The target was the Peptidase C39 domain-containing protein from Xenorhabdus.

Target sequence: MSDNLLAGLVLIAGYHGVNLDSQMIKQRFCDENGNVGVTQCLLAAKKNALYARVVKKKIERLKYIQLPALILNKDKSFFILLRAEEDKFLIYDIENKNTKVIDKEKFCNIYTEELLMVSSPKSQGASML

Starting minibinder sequence: MEEEELERRFERFLRRNYPDPEERRLARALWREFIAAVRYFFSDEALEAVFRSLRRAVERARGAPRGSLRRYAEAAARAILEVLRRERRRRR

Here is the predicted structure of the unmutated complex.
Amino acid sequence: MSDNLLAGLVLIAGYHGVNLDSQMIKQRFCDENGNVGVTQCLLAAKKNALYARVVKKKIERLKYIQLPALILNKDKSFFILLRAEEDKFLIYDIENKNTKVIDKEKFCNIYTEELLMVSSPKSQGASML
Amino acid sequence: MEEEELERRFERFLRRNYPDPEERRLARALWREFIAAVRYFFSDEALEAVFRSLRRAVERARGAPRGSLRRYAEAAARAILEVLRRERRRRR
């Protein structure tokens, strides 16, 4: 069972000042088969005062959205997108535990155009106003 | 800070926190890859902040299994996130 999605959520929650207990989340929010997938992460985030949602964004829009966010890869793996520019993307590869820059061509080959955006209602409301 | 000075400070940090020479060699290789990746996106001042946050994170993990490259990699990601959070707060 891969815990990379949950590990990514914990890191982004920490960015928002929320300390998630990954062991409790695995215990309380797993599905019937013991897996913690996207649906379970959305539920866990809601219970911990975070707003999380899956959205579709074309690659050209990623430089304008609130980061960090979890990107959903075609091979069912996950990266954290840390920064995006016109032709270069700074990502954290959760499974391999490294930070790397990938160019637009490579990013297009792995990116599903779906990502999990995570925000704090208090922080998001203050920043947007 | 100049790249050579930052690299010397990082070398002292590695010797202090990764006493096993093979783990130190691997951590150094990860550091160089990390720096090459982040130089495009961050100023020298931001790189200094990333290094300070990385050092603090590793030192606060004292008592955990020492020499673990996983702890270095997780600390590096947290250091980047800390710098991004501080930049976001300054824009407010």

Nothing was assayed; all structures and effects on binding were computed predictions.

## Variant 1

The predicted outcome of Tyr40→Phe with Phe42→Tyr was a large loss of binding. In the starting binder, Tyr40 had rested against target Lys88, and loop residue Phe42 against target Arg83 and Leu90. Removing one hydroxyl and adding another left no reliable pose, and neither change could be blamed alone.

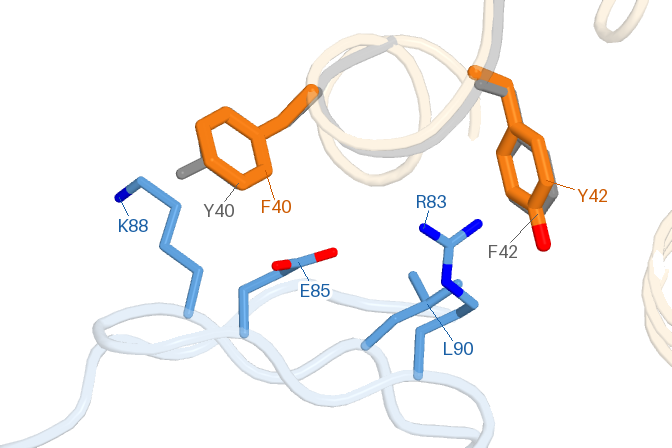
Tyr40→Phe and Phe42→Tyr, with old side chains gray, new ones orange, and target Arg83, Glu85, Lys88 and Leu90 blue. These views use one predicted model apiece and draw its polar contacts as dashes; only those that persist from model to model count as bonds in the text.

## Variant 2

Arg85→Val, in helix 4, was predicted to make the binder bind worse. Arg85 had lain against target Tyr15, which a short, branched valine may cover less well, although the variant could not be placed with confidence.

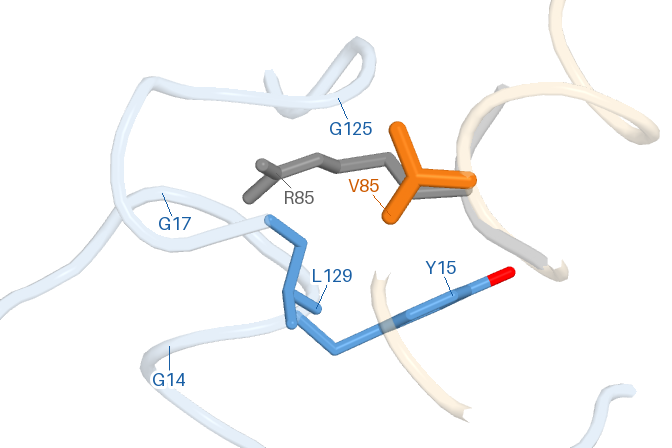
Arg85→Val beside target Gly14 and Tyr15.

## Variant 3

The binder bearing Ala37→Thr and Tyr40→Asp, both in helix 2, underperformed the parent in predicted binding. Thr37 kept alanine's contact with target Lys100 and added Val101, but Asp40 only grazed target Lys88. Despite its complementary charge, aspartate was perhaps too short to replace the ring's packing.

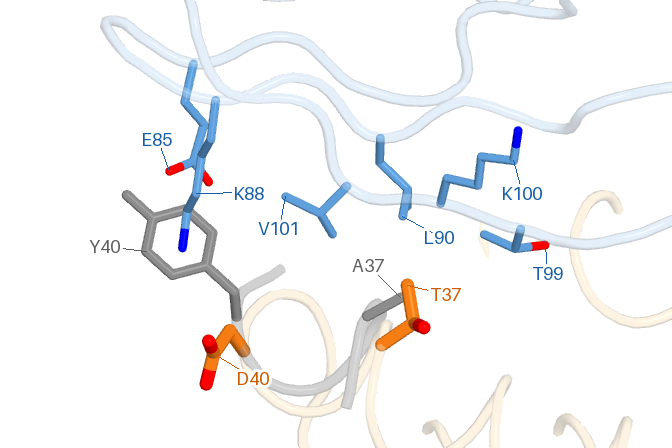
Ala37→Thr and Tyr40→Asp with target Lys88, Lys100 and Val101.

## Variant 4

The Ala77→Ile form was predicted to grip the target more tightly. From helix 4, alanine had reached only target Tyr92, whereas isoleucine also met Leu11 and Leu82. Filling this hydrophobic space apparently outweighed contacts lost elsewhere, including that of binder Ile80 with target Leu82. This variant became the parent.

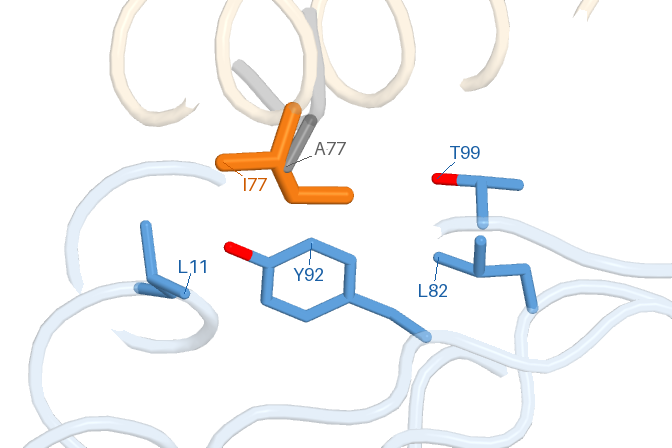
Ala77→Ile among target Leu11, Leu82 and Tyr92.

## Variant 5

Ile77→Leu with Leu81→Lys greatly weakened modelled binding. Ile77 had contacted target Leu11, Leu82 and Tyr92, while Leu81, a helical turn away, met target Leu11, Tyr15 and Pro68. No dependable pose emerged. Burying a charge on this nonpolar surface was a plausible cause, though leucine's different branching may have contributed.

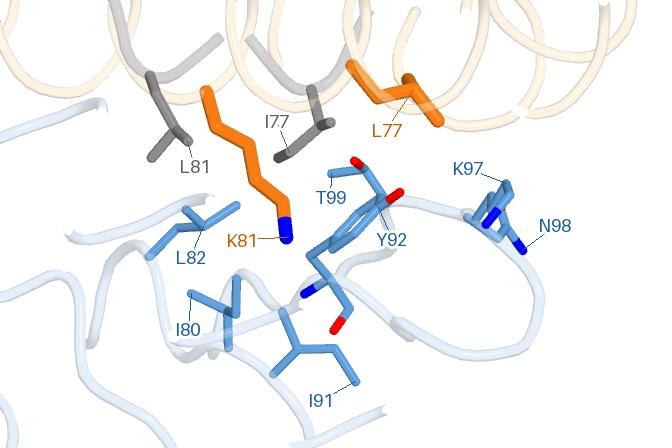
Ile77→Leu and Leu81→Lys laid onto the parent's pose, with target Ile80, Leu82 and Tyr92.

## Variant 6

Benchmarked against the parent, the Tyr40→Trp variant ranked about equally for predicted binding. Both aromatic residues hydrogen-bonded to target Glu85 and leaned on Lys88, so the larger ring seemed to add nothing. The change was not retained.

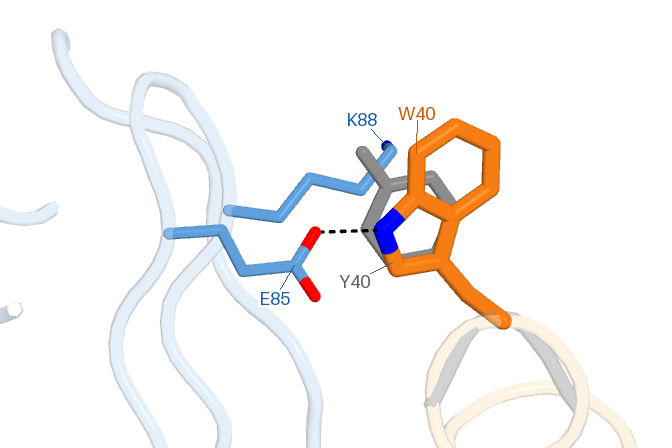
Tyr40→Trp beside target Glu85 and Lys88.

## Variant 7

The computed outcome of Tyr40→Glu with Ala73→Lys was an improvement in binding. Glu40 gave up tyrosine's hydrogen bond to target Glu85 for a salt bridge and a backbone hydrogen bond with Lys88, plus contact with Val101. In helix 4, Lys73 kept alanine's contact with target Lys97 and hydrogen-bonded to the Asn96 backbone, a bond absent from later parents. Either change could have supplied the gain, and both were carried forward.

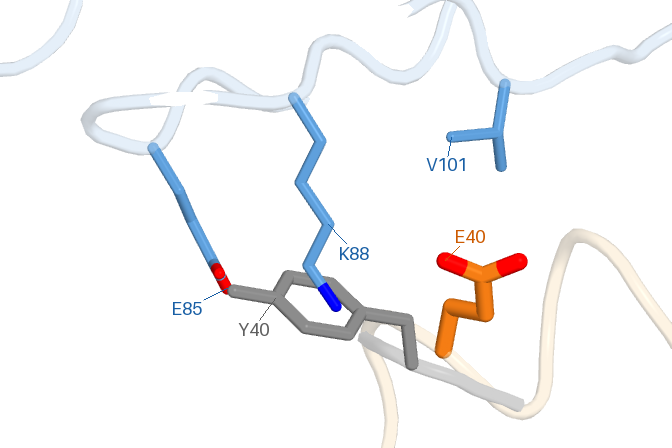
Tyr40→Glu with target Glu85, Lys88 and Val101.

## Variant 8

Val38→Leu with Ser53→Ala was predicted to make the binder bind better. Val38, in helix 2, had made no persistent contact, but the longer leucine reached target Leu90. Position 53, in helix 3, had no stable target contact in either form. The new hydrophobic packing offered the simpler explanation, although alanine may have stabilized its helix. Both changes entered the parent.

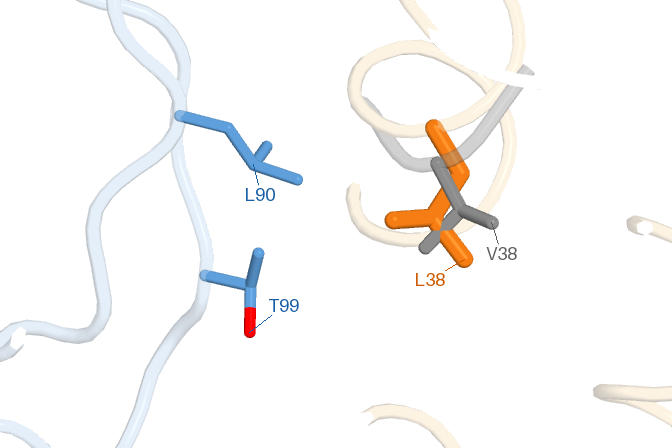
Val38→Leu near target Leu90 and Thr99.

## Variant 9

The binder bearing Phe42→Asp and Arg85→Glu fell far below the parent in predicted binding. Phe42 had covered target Arg83 and Leu90, and Arg85 had met target Tyr15. Carboxylates would probably replace such packing poorly, but no trustworthy pose was available to confirm this.

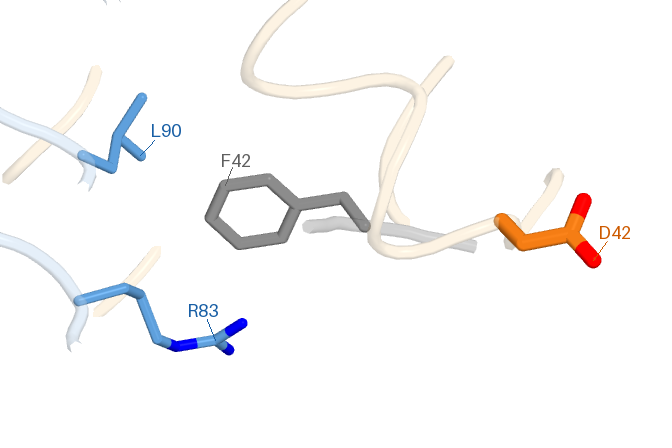
Phe42→Asp laid onto the parent's pose, beside target Arg83 and Leu90.

## Variant 10

The form with Arg78→Leu and Arg85→Val was expected to grip less tightly. Position 78 only brushed target Leu11 before and after, and Val85 still met target Tyr15. Nearby, binder Leu84 gained target Tyr15 while binder Leu81 lost target Pro68. These contacts explained little, though the loss echoed that of Arg85→Val alone.

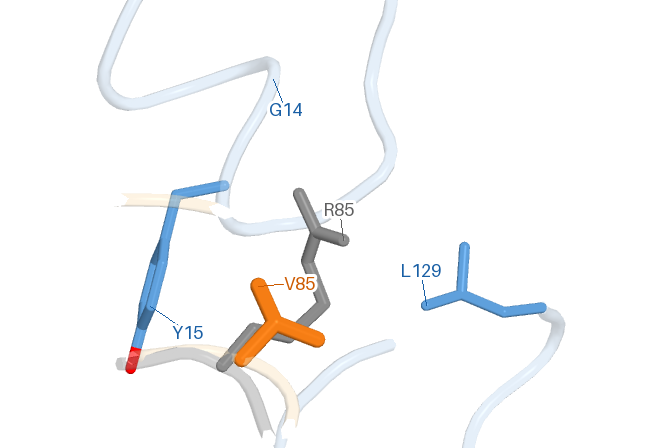
Arg85→Val with target Gly14, Tyr15 and Leu129.

## Variant 11

Leu84→Glu with Arg85→Asn sharply weakened predicted binding. Position 84 exchanged packing against target Leu82 for contact and a salt bridge with Arg83, while position 85 went from packing against target Tyr15 to hydrogen-bonding with it. The pose shifted, breaking binder Glu40's salt bridge and parting binder Phe42 and Ile77 from target Leu90 and Leu82, respectively. The new polar bonds apparently could not repay these losses.

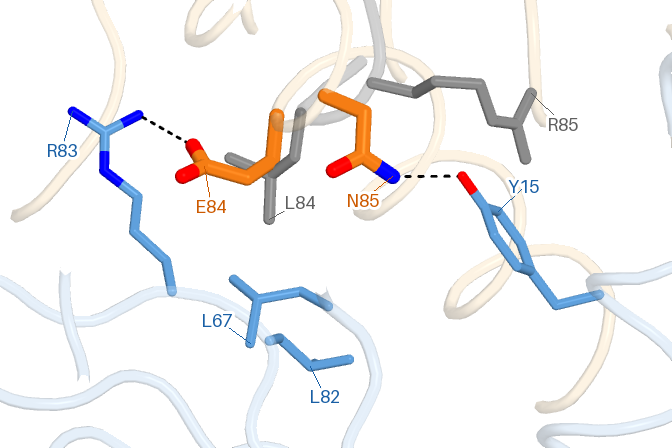
Leu84→Glu and Arg85→Asn near target Tyr15, Leu82 and Arg83, with the parent laid onto the new pose.

## Variant 12

Against the parent, the variant with Phe41→Arg and Phe42→Ile ranked far lower for modelled binding. Phe41, in helix 2, had nestled among target Arg83, Glu85, Lys88, Phe89, Leu90 and Val101, with Phe42 alongside on target Arg83 and Leu90. No convincing pose remained, plausibly because both rings were lost and a positive charge was placed near basic residues.

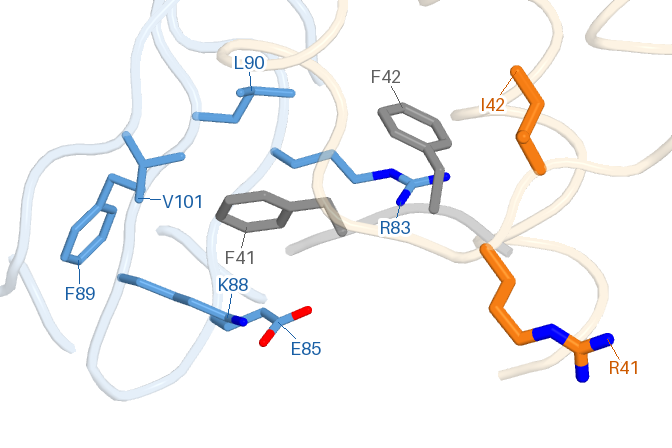
Phe41→Arg and Phe42→Ile laid onto the parent's pose, with target Arg83, Lys88, Leu90 and Val101.

## Variant 13

The predicted outcome of Glu40→Ala with Phe41→His was a loss of binding. Ala40 still touched target Lys88 but lacked the salt bridge and backbone hydrogen bond. His41 preserved the backbone hydrogen bond to target Arg83 but lost Phe89, and neither new residue reached target Val101. The missing charge and the smaller, more polar ring could each have mattered.

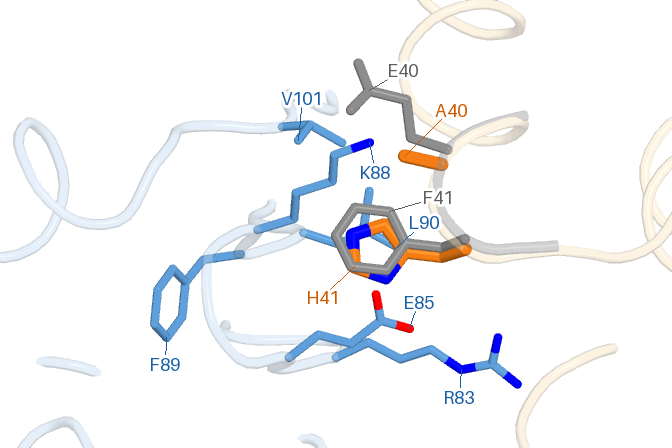
Glu40→Ala and Phe41→His among target Arg83, Lys88, Phe89 and Val101.

## Variant 14

The reversions Leu38→Val and Ile77→Ala were predicted to make the binder bind far worse. Val38 no longer reached target Leu90, and Ala77 kept target Tyr92 but lost Leu11 and Leu82. This supported the inference that hydrophobic reach underlay the earlier gains involving these positions.

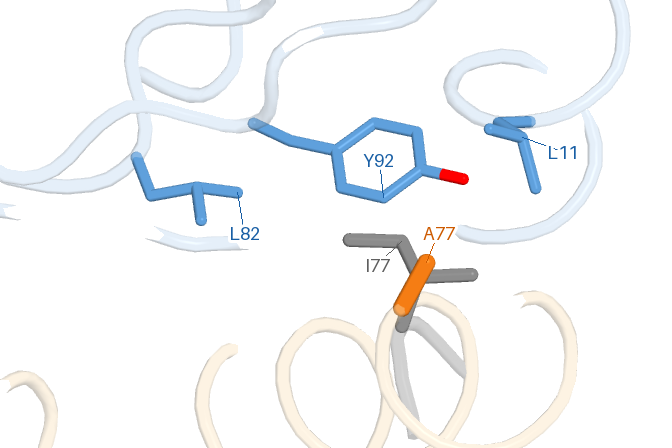
Ile77→Ala with target Leu11, Leu82 and Tyr92.

## Variant 15

The binder bearing Glu40→Asp and Lys73→Ile underperformed the parent in computed binding. Asp40, one methylene shorter, retained the backbone hydrogen bond to target Lys88 but lost the salt bridge and the Val101 contact. Ile73 gave up lysine's contact with target Lys97. Reach may have mattered at both positions.

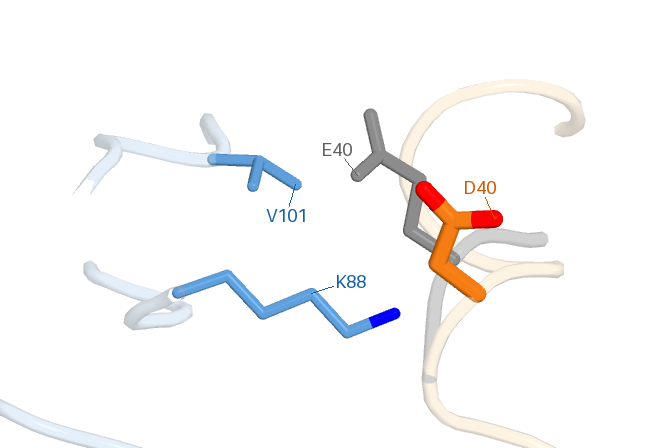
Glu40→Asp beside target Lys88 and Val101.

## Variant 16

The form with Leu81→Met and Glu87→Gln was predicted to grip about as tightly as the parent. Met81 kept target Leu11, Tyr15 and Pro68 and added target Ile80 and Leu82. Gln87 replaced a salt bridge to target Arg83 with a hydrogen bond, and binder Phe41 lost its backbone bond to that arginine. Gains and losses may have cancelled, and neither change was kept.

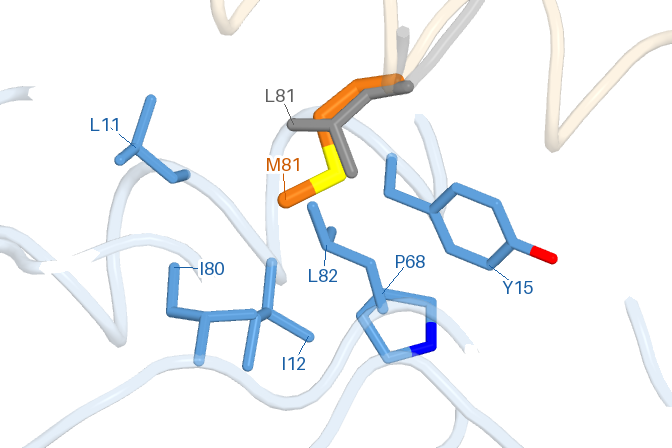
Leu81→Met among target Leu11, Tyr15, Pro68, Ile80 and Leu82.

## Variant 17

Ala37→Trp with Arg88→Trp greatly weakened predicted binding. Ala37 had only skimmed the target, whereas Trp37 pressed against its Lys100 and Val101. In helix 4, Trp88 touched target Ser123 but lost arginine's hydrogen bond to it and its contact with target Tyr15. These losses, or bulk poorly accommodated at either site, may have been responsible.

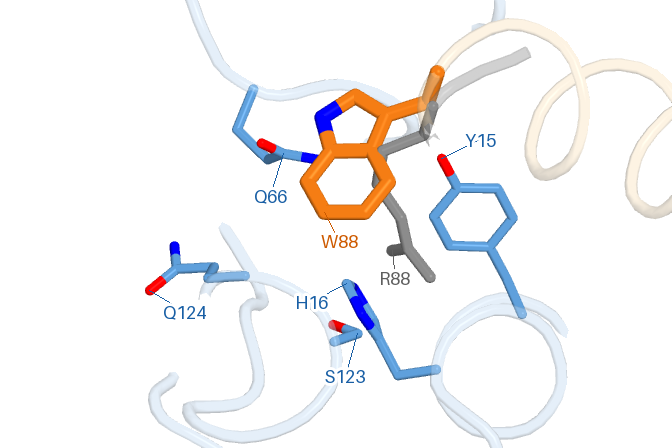
Arg88→Trp near target Tyr15, Gln66 and Ser123.

## The final design

The best design was variant 8, which carried Val38→Leu, Tyr40→Glu, Ser53→Ala, Ala73→Lys and Ala77→Ile. It ranked far above the starting binder for predicted binding, with a confidently modelled interface.

Final sequence: MEEEELERRFERFLRRNYPDPEERRLARALWREFIAALREFFSDEALEAVFRALRRAVERARGAPRGSLRRYKEAAIRAILEVLRRERRRRR

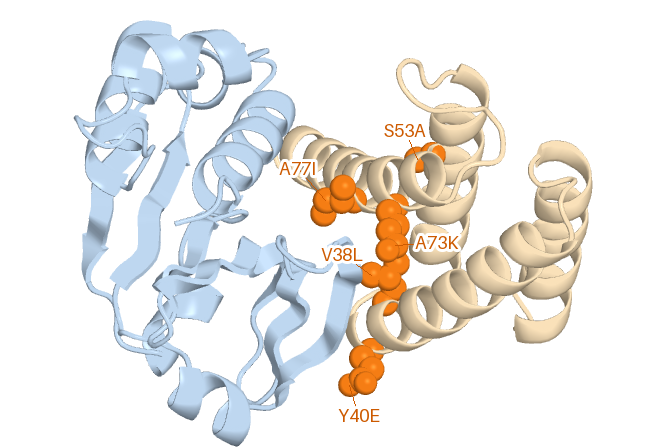
The final complex, with the target pale blue, the binder pale orange and side chains that differ from the start as orange spheres.

The predictions favored two hydrophobic patches bordered by long, charged side chains. In helix 2 and the adjoining loop, binder Leu38, Phe41 and Phe42 gathered around target Leu90, while Glu40 reached target Lys88. In helix 4, binder Ile77, the only gain isolated by a single change, bridged target Leu11, Leu82 and Tyr92. Binder Ile80 and Leu84 also met target Leu82, and leucine, or possibly methionine, at position 81 suited target Tyr15 and Pro68. At the edges, binder Lys73 met target Lys97, binder Arg85 and Arg88 lay against target Tyr15, and binder Glu87 paired with target Arg83, though glutamine there appeared tolerable.

The predictions disfavored valine at binder position 85. On the less certain evidence of paired changes, they also disfavored shortening residues 38, 40 or 77, replacing the phenylalanines at 41 and 42, placing charge at 81 or 84, and introducing tryptophans at 37 and 88.